Engineer: The target is the UPF0147 protein ENI52_05330 from Thermoplasmata: MKDEDLKKVFKMLDELSNDISVPRNIRRKAEEAKNILTGKEEPIDVRIASIISMFEELLSDPNIPTHGRTAIYYIISSLDSLTTS

The starting nanobody, numbered sequentially along its chain, is: QVQLQESGGGLVQAGGSLRLSCAVSGSSFSNSLFGWYRQAPGKQREFVASILARRLRRYRDSVKGRFTISRDNAKNTVYLQMNSLKPEDTAVYYCNAQVFTYDGGFRSSQYWGQGTQVTVSS

Folding the sequences together gives this model.
């Protein structure tokens, strides 16, 4: 059910973390998110919530380049859709 | 093709309440940032509220504490609950969707409704 969806989100995070056209702090948060997503000590719902919170904080910057902001929105919405609530 | 249809506008006394609805048809309700904007005569359209996912909400400062944006995923509908209305809130209210896709890259498209009139009398 969710393994294919998680693989899609991992690929999005990987692409964002390697996109030199976005600021370094965004790339670094994407890399941290990949590590959280593949971690095994927390339930998946906790890991998803942590990543969403990290990316919400990035949205507080009004000057994020448009394609970076689009990526953050989509990653948040994709992760939220996996929580079934 | 996404379409947005607002409803729920009308005439209300100052201090009153209204609930606006935005029915969303077409694809990808879950992958969208939804917003409400308003435009009074002779003024530029201004941001009112937005919701991303089921819980990430933003508001214009002048409406915080009075307006609440929400969404019902089962009905594909976005709402704006407006309480403690003031004459300054008089405007045409527009629903907006920024729909995200991921196909060879991160993309978005923006859609607008036709608007619904809100008039707050003193």
């Amino acid at each position: 059910m969710k393994d294919e969806d998680l693989k899609k989100v991992f690929k999005m995070l990987d692409e964002l973390s390697n996109d030199i056209s976005v600021p370094r702090n965004i790339r670094r948060k994407a890399e941290e998110a990949k590590n959280i997503l593949t971690g095994k000590e927390e339930p998946i719902d906790v890991r998803i919530a942590s990543i969403i919170s990290m990316f919400e904080e990035l949205l507080s910057d009004p000057n994020i380049p448009t394609h970076g902001r689009t990526a953050i929105y989509y990653i948040i919405s994709s992760l939220d859709s996996l929580t079934t609530s | 093709q996404v379409q947005l249809q607002e409803s729920g506008g009308g005439l209300v006394q100052a201090g009153g309440s209204l609930r606006l609805s935005c029915a969303v048809s077409g694809s990808s309700f879950s992958n969208s940032l939804f917003g409400w904007y308003r435009q009074a005569p002779g003024k530029q359209r201004e941001f009112v509220a937005s919701i991303l996912a089921r819980r990430l909400r933003r508001y214009r400062d002048s409406v915080k504490g009075r307006f609440t944006i929400s969404r019902d995923n089962a009905k594909n509908t976005v709402y704006l609950q407006m309480n403690s209305l003031k004459p300054e809130d008089t405007a045409v209210y527009y629903c907006n969707a920024q729909v995200f896709t991921y196909d060879g890259g991160f993309r978005s498209s923006q859609y607008w409704g036709q608007g619904t009139q809100v008039t707050v009398s003193s």

Analyst: Every structure and binding outcome here comes from computation, not measurement.

Engineer: Would histidine in place of the binder's Asn31 and aspartate in place of Gln110 destabilise the complex?

Analyst: No, it is likely stabilised, and this variant becomes the baseline. In CDR1, Asn31 rests only against target Tyr74. Histidine's larger, polar ring keeps that contact, reaches Ser77 and hydrogen-bonds to Ser78. Position 110 makes no lasting contact either way, so histidine is the likelier contributor.

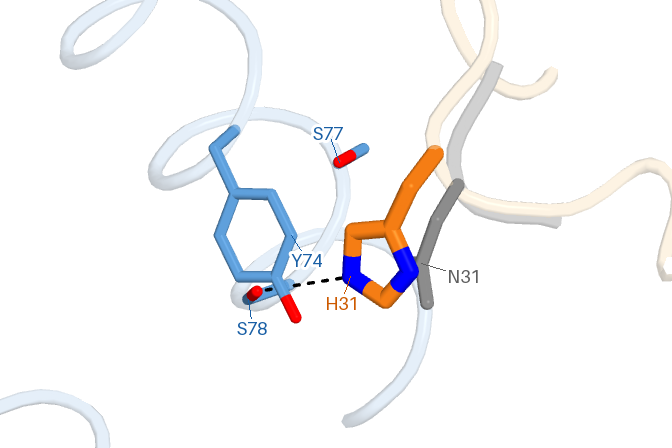
Histidine in place of Asn31 near target Tyr74, Ser77 and Ser78, with the old side chain gray, the new orange and the target's residues blue. Each close-up shows one of several predicted models, with close polar atoms joined by dashes; only those that persist from model to model count as bonds in the text.

Engineer: Is binding tighter or looser with valine in place of Leu33, arginine in place of Thr101 and tryptophan in place of Phe106?

Analyst: Looser, by prediction. Valine still meets target Tyr73, position 101 still grazes Tyr74, and tryptophan adds Ile75 to phenylalanine's contacts in CDR3. These contacts don't explain the decline.

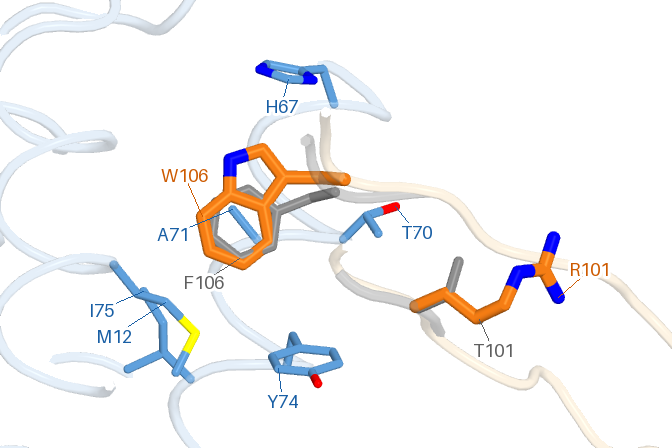
Tryptophan at 106 and arginine at 101, with target Met12, Thr70, Ala71, Tyr74 and Ile75.

Engineer: Are methionine in place of His31 and isoleucine in place of Leu33 an improvement?

Analyst: No, a large predicted step backward. Methionine touches the same target residues but loses the hydrogen bond to Ser78. Isoleucine, branched nearer the backbone, loses target Tyr73, and the binder's Phe100 slips off target Thr70.

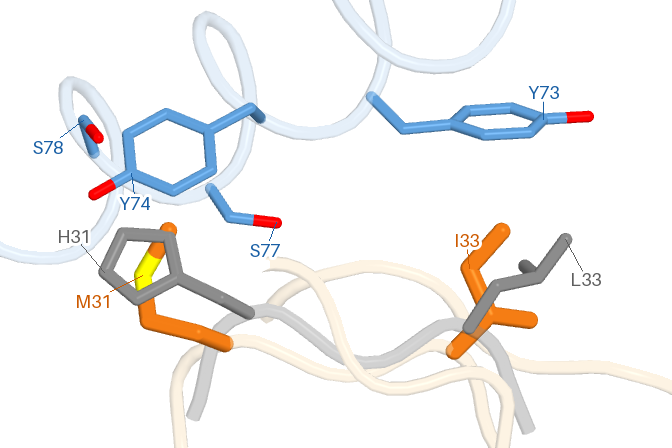
Methionine at 31 and isoleucine at 33, with target Tyr73, Tyr74, Ser77 and Ser78.

Engineer: Summarise the effect of threonine in place of Ser30 and lysine in place of Arg58.

Analyst: Enhanced predicted binding, so both carry forward. Neither old residue has a steady contact, whereas threonine brushes target Ser77 and Ser81, and lysine brushes Leu59. The hydrogen bond from binder His31 moves to target Ser77. Such small changes offer no clear explanation.

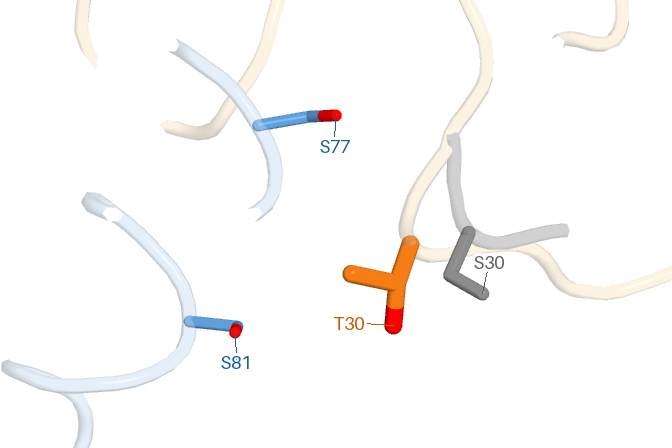
Threonine in place of Ser30, beside target Ser77 and Ser81.

Engineer: Is binding lost with serine in place of Thr30 and asparagine in place of His31?

Analyst: Yes, predicted binding declines sharply. Serine keeps threonine's light contacts, but asparagine retains only target Tyr74, losing Ser78 and the bond to Ser77. That suggests histidine's reach matters, though binder Phe106 also shifts.

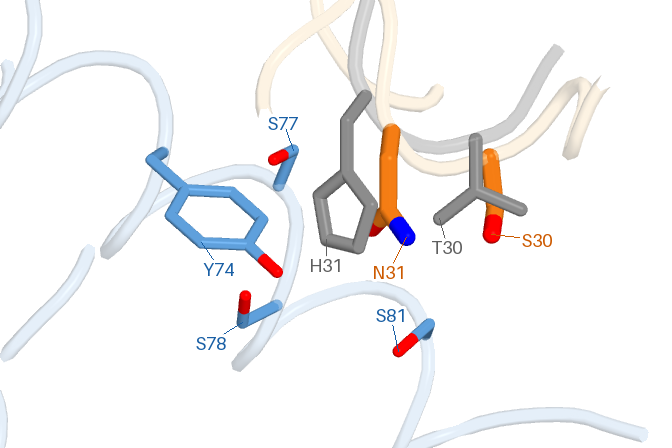
Asparagine at 31 and serine at 30, with target Tyr74, Ser77, Ser78 and Ser81.

Engineer: Would phenylalanine in place of Leu33 and asparagine in place of Arg107 destabilise the complex?

Analyst: Yes, it is likely much less stable. Position 33 still lies against target Tyr73 and position 107 still skims Thr70, so the contacts reveal no cause.

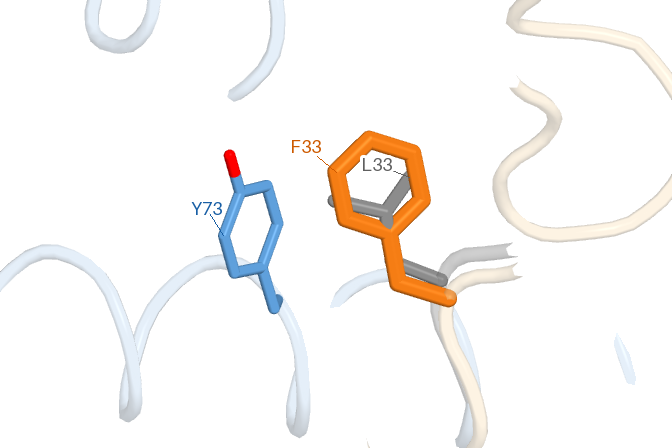
Phenylalanine in place of Leu33, beside target Tyr73.

Engineer: Tighter or looser with serine in place of Leu56, leucine in place of Phe100 and aspartate in place of Ser108?

Analyst: Predicted to be looser. In CDR2, serine trades packing against target Glu56 and Ile76 for a hydrogen bond to Glu56. Leucine keeps target Tyr73 and Tyr74 but loses Thr70, which aspartate now presses against. The lost nonpolar contact may outweigh those gains.

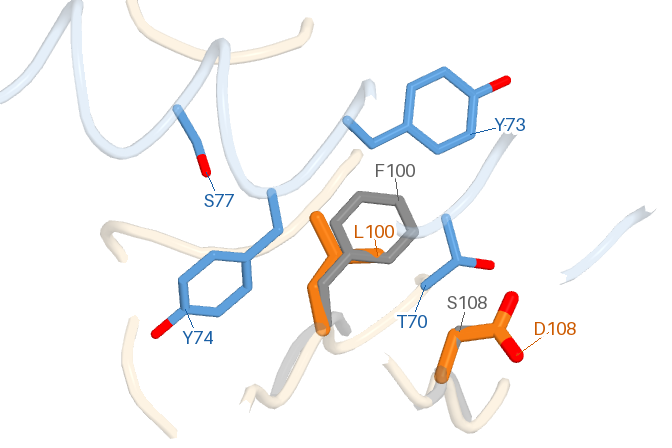
Leucine at 100 and aspartate at 108, with target Thr70, Tyr73, Tyr74 and Ser77.

Engineer: Do phenylalanine in place of Arg55 and glutamate in place of Phe106 improve on the baseline?

Analyst: No, the prediction is far worse. Position 55 loses target Ile52 and a salt bridge to Asp80. Glutamate loses target Met12 and Tyr74, and its charge probably suits that hydrophobic patch poorly.

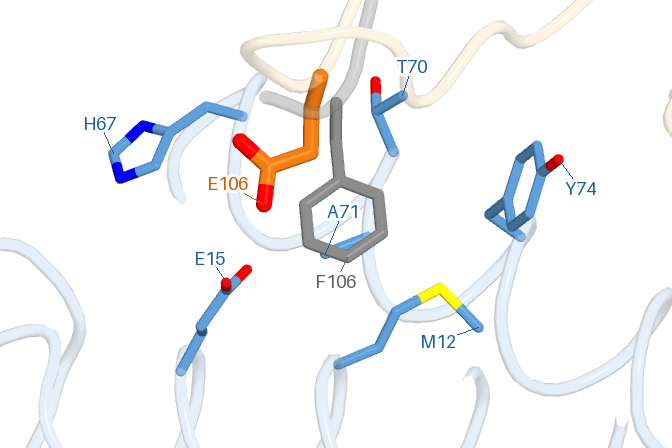
Glutamate in place of Phe106, with target Met12, Thr70, Ala71 and Tyr74.

Engineer: Sum up valine in place of Leu52 and asparagine in place of Gly105.

Analyst: Essentially unaltered predicted binding, and the baseline stays. The shorter valine keeps target Tyr73 but loses Ile76, while position 105 loses a faint touch on Glu15. Binder His31 switches its bond to target Ser78. Neither lost contact appears essential here.

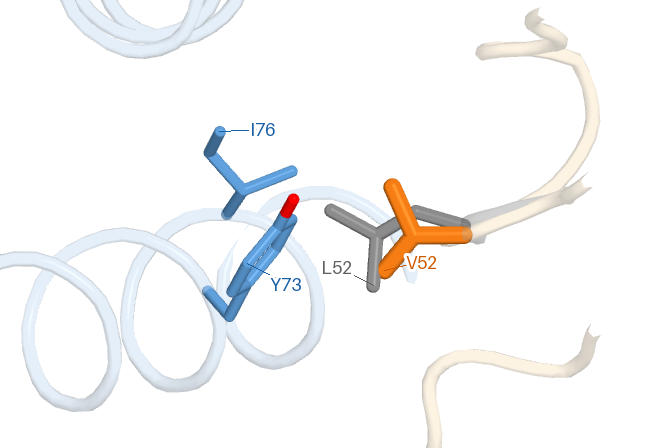
Valine in place of Leu52, with target Tyr73 and Ile76.

Engineer: Is binding lost with isoleucine in place of His31, tyrosine in place of Lys58 and leucine in place of Phe100?

Analyst: Yes, it is expected to fall steeply. Isoleucine keeps none of histidine's contacts, and leucine again misses target Thr70. Tyrosine packs against target Glu56 and hydrogen-bonds to it, apparently without compensating.

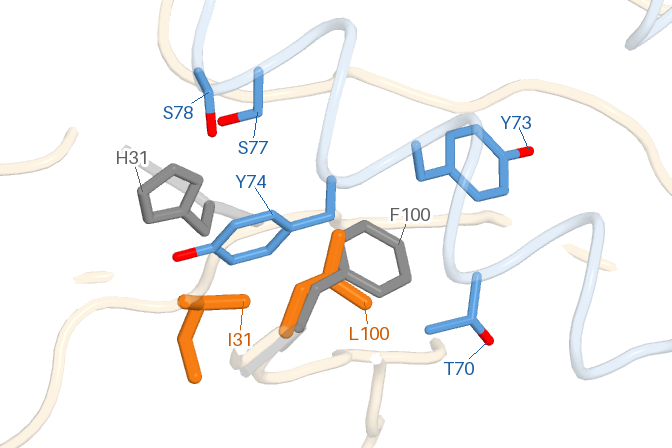
Leucine at 100 and isoleucine at 31, with target Thr70, Tyr73, Tyr74, Ser77 and Ser78.

Engineer: Would aspartate in place of Ser28, isoleucine in place of Ala53 and threonine in place of Arg55 destabilise the complex?

Analyst: No, it is likely stabilised, and all three join the baseline. Isoleucine keeps alanine's contact with target Asp80 and adds hydrophobic Ile76. Threonine merely grazes target Glu56, and position 28 still makes no steady contact. Binder positions 54 and 55 both lose salt bridges to target Asp80, while His31 now bonds to target Ser78. The added packing may explain the gain, but no variant isolates it.

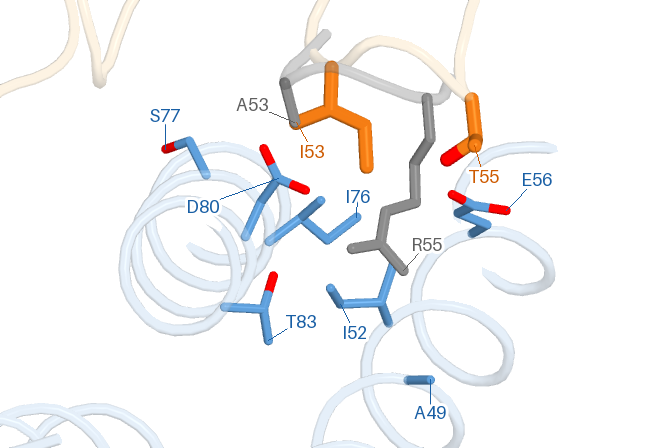
Isoleucine at 53 and threonine at 55, with target Ile52, Glu56, Ile76 and Asp80.

Engineer: Tighter or looser with tryptophan in place of Leu33, leucine in place of Phe100 and valine in place of Phe106?

Analyst: Much looser, as modelled. Tryptophan keeps target Tyr73, but leucine loses Thr70 and valine loses Met12 and Tyr74. Binder Tyr102 also stops packing against target Glu15. The smaller CDR3 side chains probably leave this surface poorly covered.

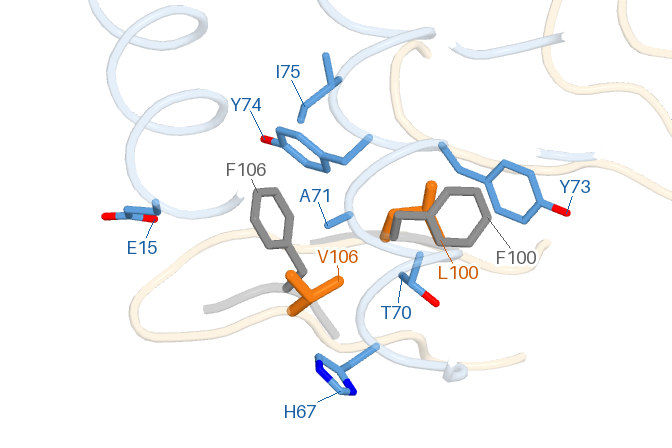
Valine at 106 and leucine at 100, with target Thr70, Ala71, Tyr73 and Tyr74.

Engineer: Are asparagine in place of His31, phenylalanine in place of Leu52 and alanine in place of Ile53 an improvement?

Analyst: No, a major predicted setback. Asparagine bonds to target Ser77 but loses histidine's packing, suggesting that a hydrogen bond alone is insufficient. Alanine loses target Ile76 and scarcely reaches Asp80, while phenylalanine adds Ser77.

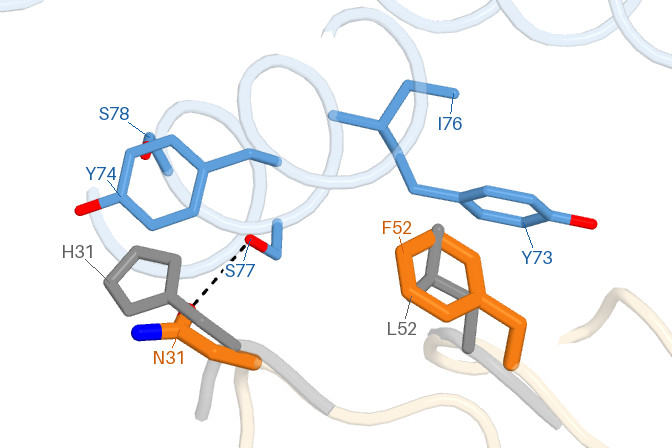
Phenylalanine at 52 and asparagine at 31, with target Tyr73, Tyr74, Ile76, Ser77 and Ser78.

Engineer: Summarise glycine in place of His31 and aspartate in place of Tyr102.

Analyst: Reduced predicted binding. Glycine offers only a backbone hydrogen bond to target Ser77. Aspartate keeps target Tyr74 but loses Met12, and replaces tyrosine's hydrogen bond to Glu15 with a nearby like charge, which probably repels.

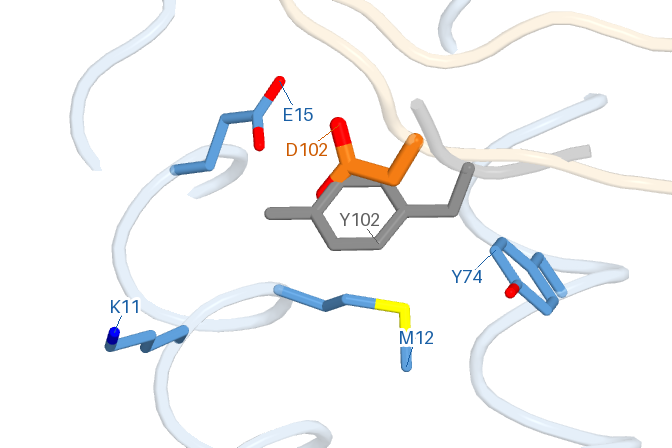
Aspartate in place of Tyr102, with target Met12, Glu15 and Tyr74.

Engineer: On the current baseline, is binding lost with phenylalanine in place of Leu33 and asparagine in place of Arg107?

Analyst: Yes, predicted binding declines, though less steeply than before. Position 107 still skims target Thr70, but phenylalanine now only grazes Tyr73, so its rigid ring may fit less well than leucine.

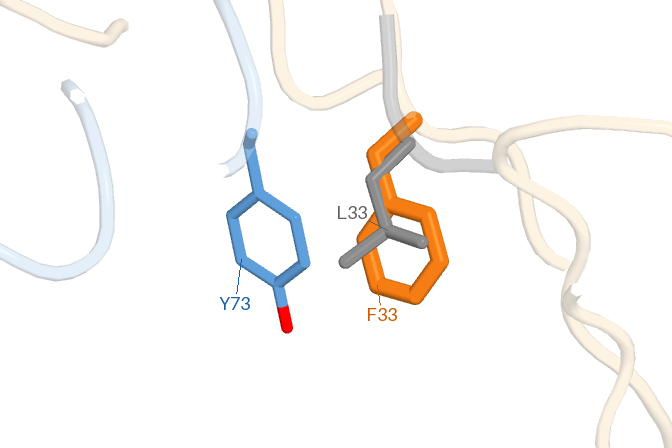
Phenylalanine in place of Leu33, near target Tyr73.

Engineer: Would glutamate in place of Phe100 and valine in place of Tyr102 destabilise the complex?

Analyst: Yes, likely by a large margin. Glutamate gains a hydrogen bond to target Thr70 but loses Tyr74, and valine loses Met12 and Glu15. Binder Phe106 also leaves target Met12 and Tyr74, suggesting that the CDR3 rings support one another.

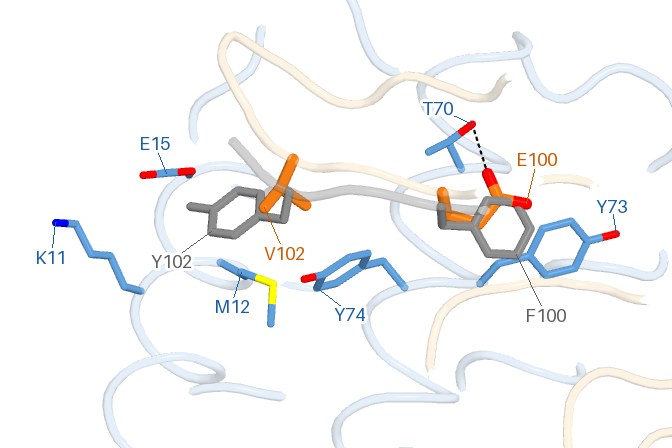
Glutamate at 100 and valine at 102, with target Met12, Glu15, Thr70, Tyr73 and Tyr74.

Engineer: Tighter or looser with aspartate in place of Ile53, phenylalanine in place of Tyr102 and arginine in place of Ser108?

Analyst: Far looser, by prediction. Aspartate bonds to target Ser77 but loses Ile76 and brings a negative charge near Asp80. Phenylalanine adds target Lys8 and Lys11 but lacks the hydroxyl that bonds to Glu15. Arginine settles against target Thr70, and binder Arg54 regains its salt bridge, apparently without offsetting those losses.

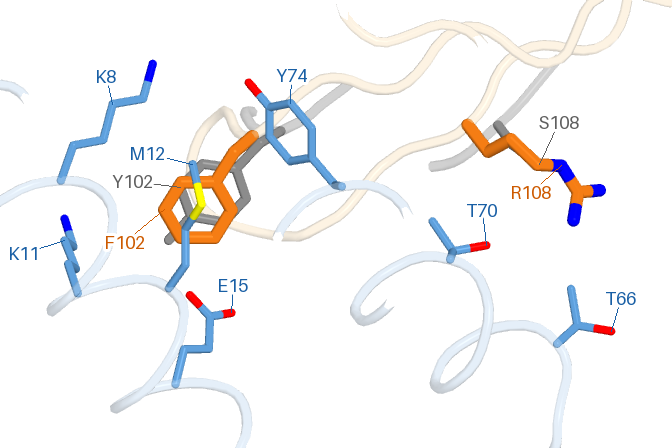
Phenylalanine at 102 and arginine at 108, with target Lys8, Lys11, Met12, Glu15, Thr70 and Tyr74.

Engineer: Which design is best overall?

Analyst: The baseline carrying Asp28, Thr30, His31, Ile53, Thr55, Lys58 and Asp110, predicted to bind far better than the start: QVQLQESGGGLVQAGGSLRLSCAVSGSDFTHSLFGWYRQAPGKQREFVASILIRTLRKYRDSVKGRFTISRDNAKNTVYLQMNSLKPEDTAVYYCNAQVFTYDGGFRSSDYWGQGTQVTVSS

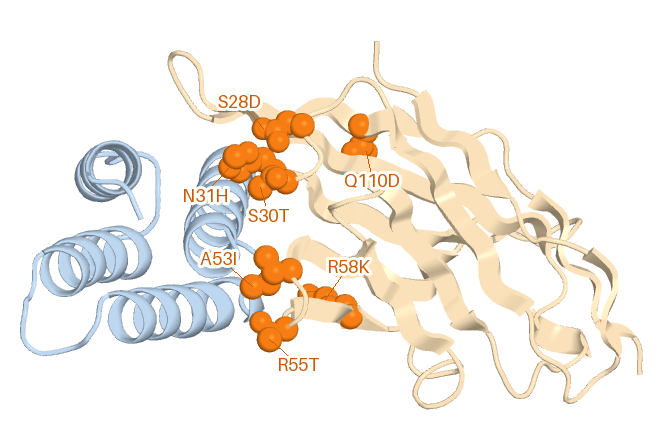
The final complex, with the target pale blue, the binder pale orange and side chains that differ from the start as orange spheres.

Engineer: What does this target want from a binder?

Analyst: The predictions favor aromatic rings around target Tyr74: the binder's Phe100 also covers Thr70 and Tyr73, Phe106 reaches Met12 and Ala71, and Tyr102 hydrogen-bonds to Glu15. They favor histidine at 31, both packing and bonding at the target's serines, with leucine at 33 against Tyr73 and isoleucine at 53 against Ile76. The binder's Leu52 and Leu56 complete the interface, and valine seems tolerated at 52.

Since the mutations come in groups, individual effects remain inferences. Still, the predictions argue against shrinking the CDR3 rings, replacing His31, putting acidic side chains near target Glu15 or Asp80, and trading close packing for a lone hydrogen bond.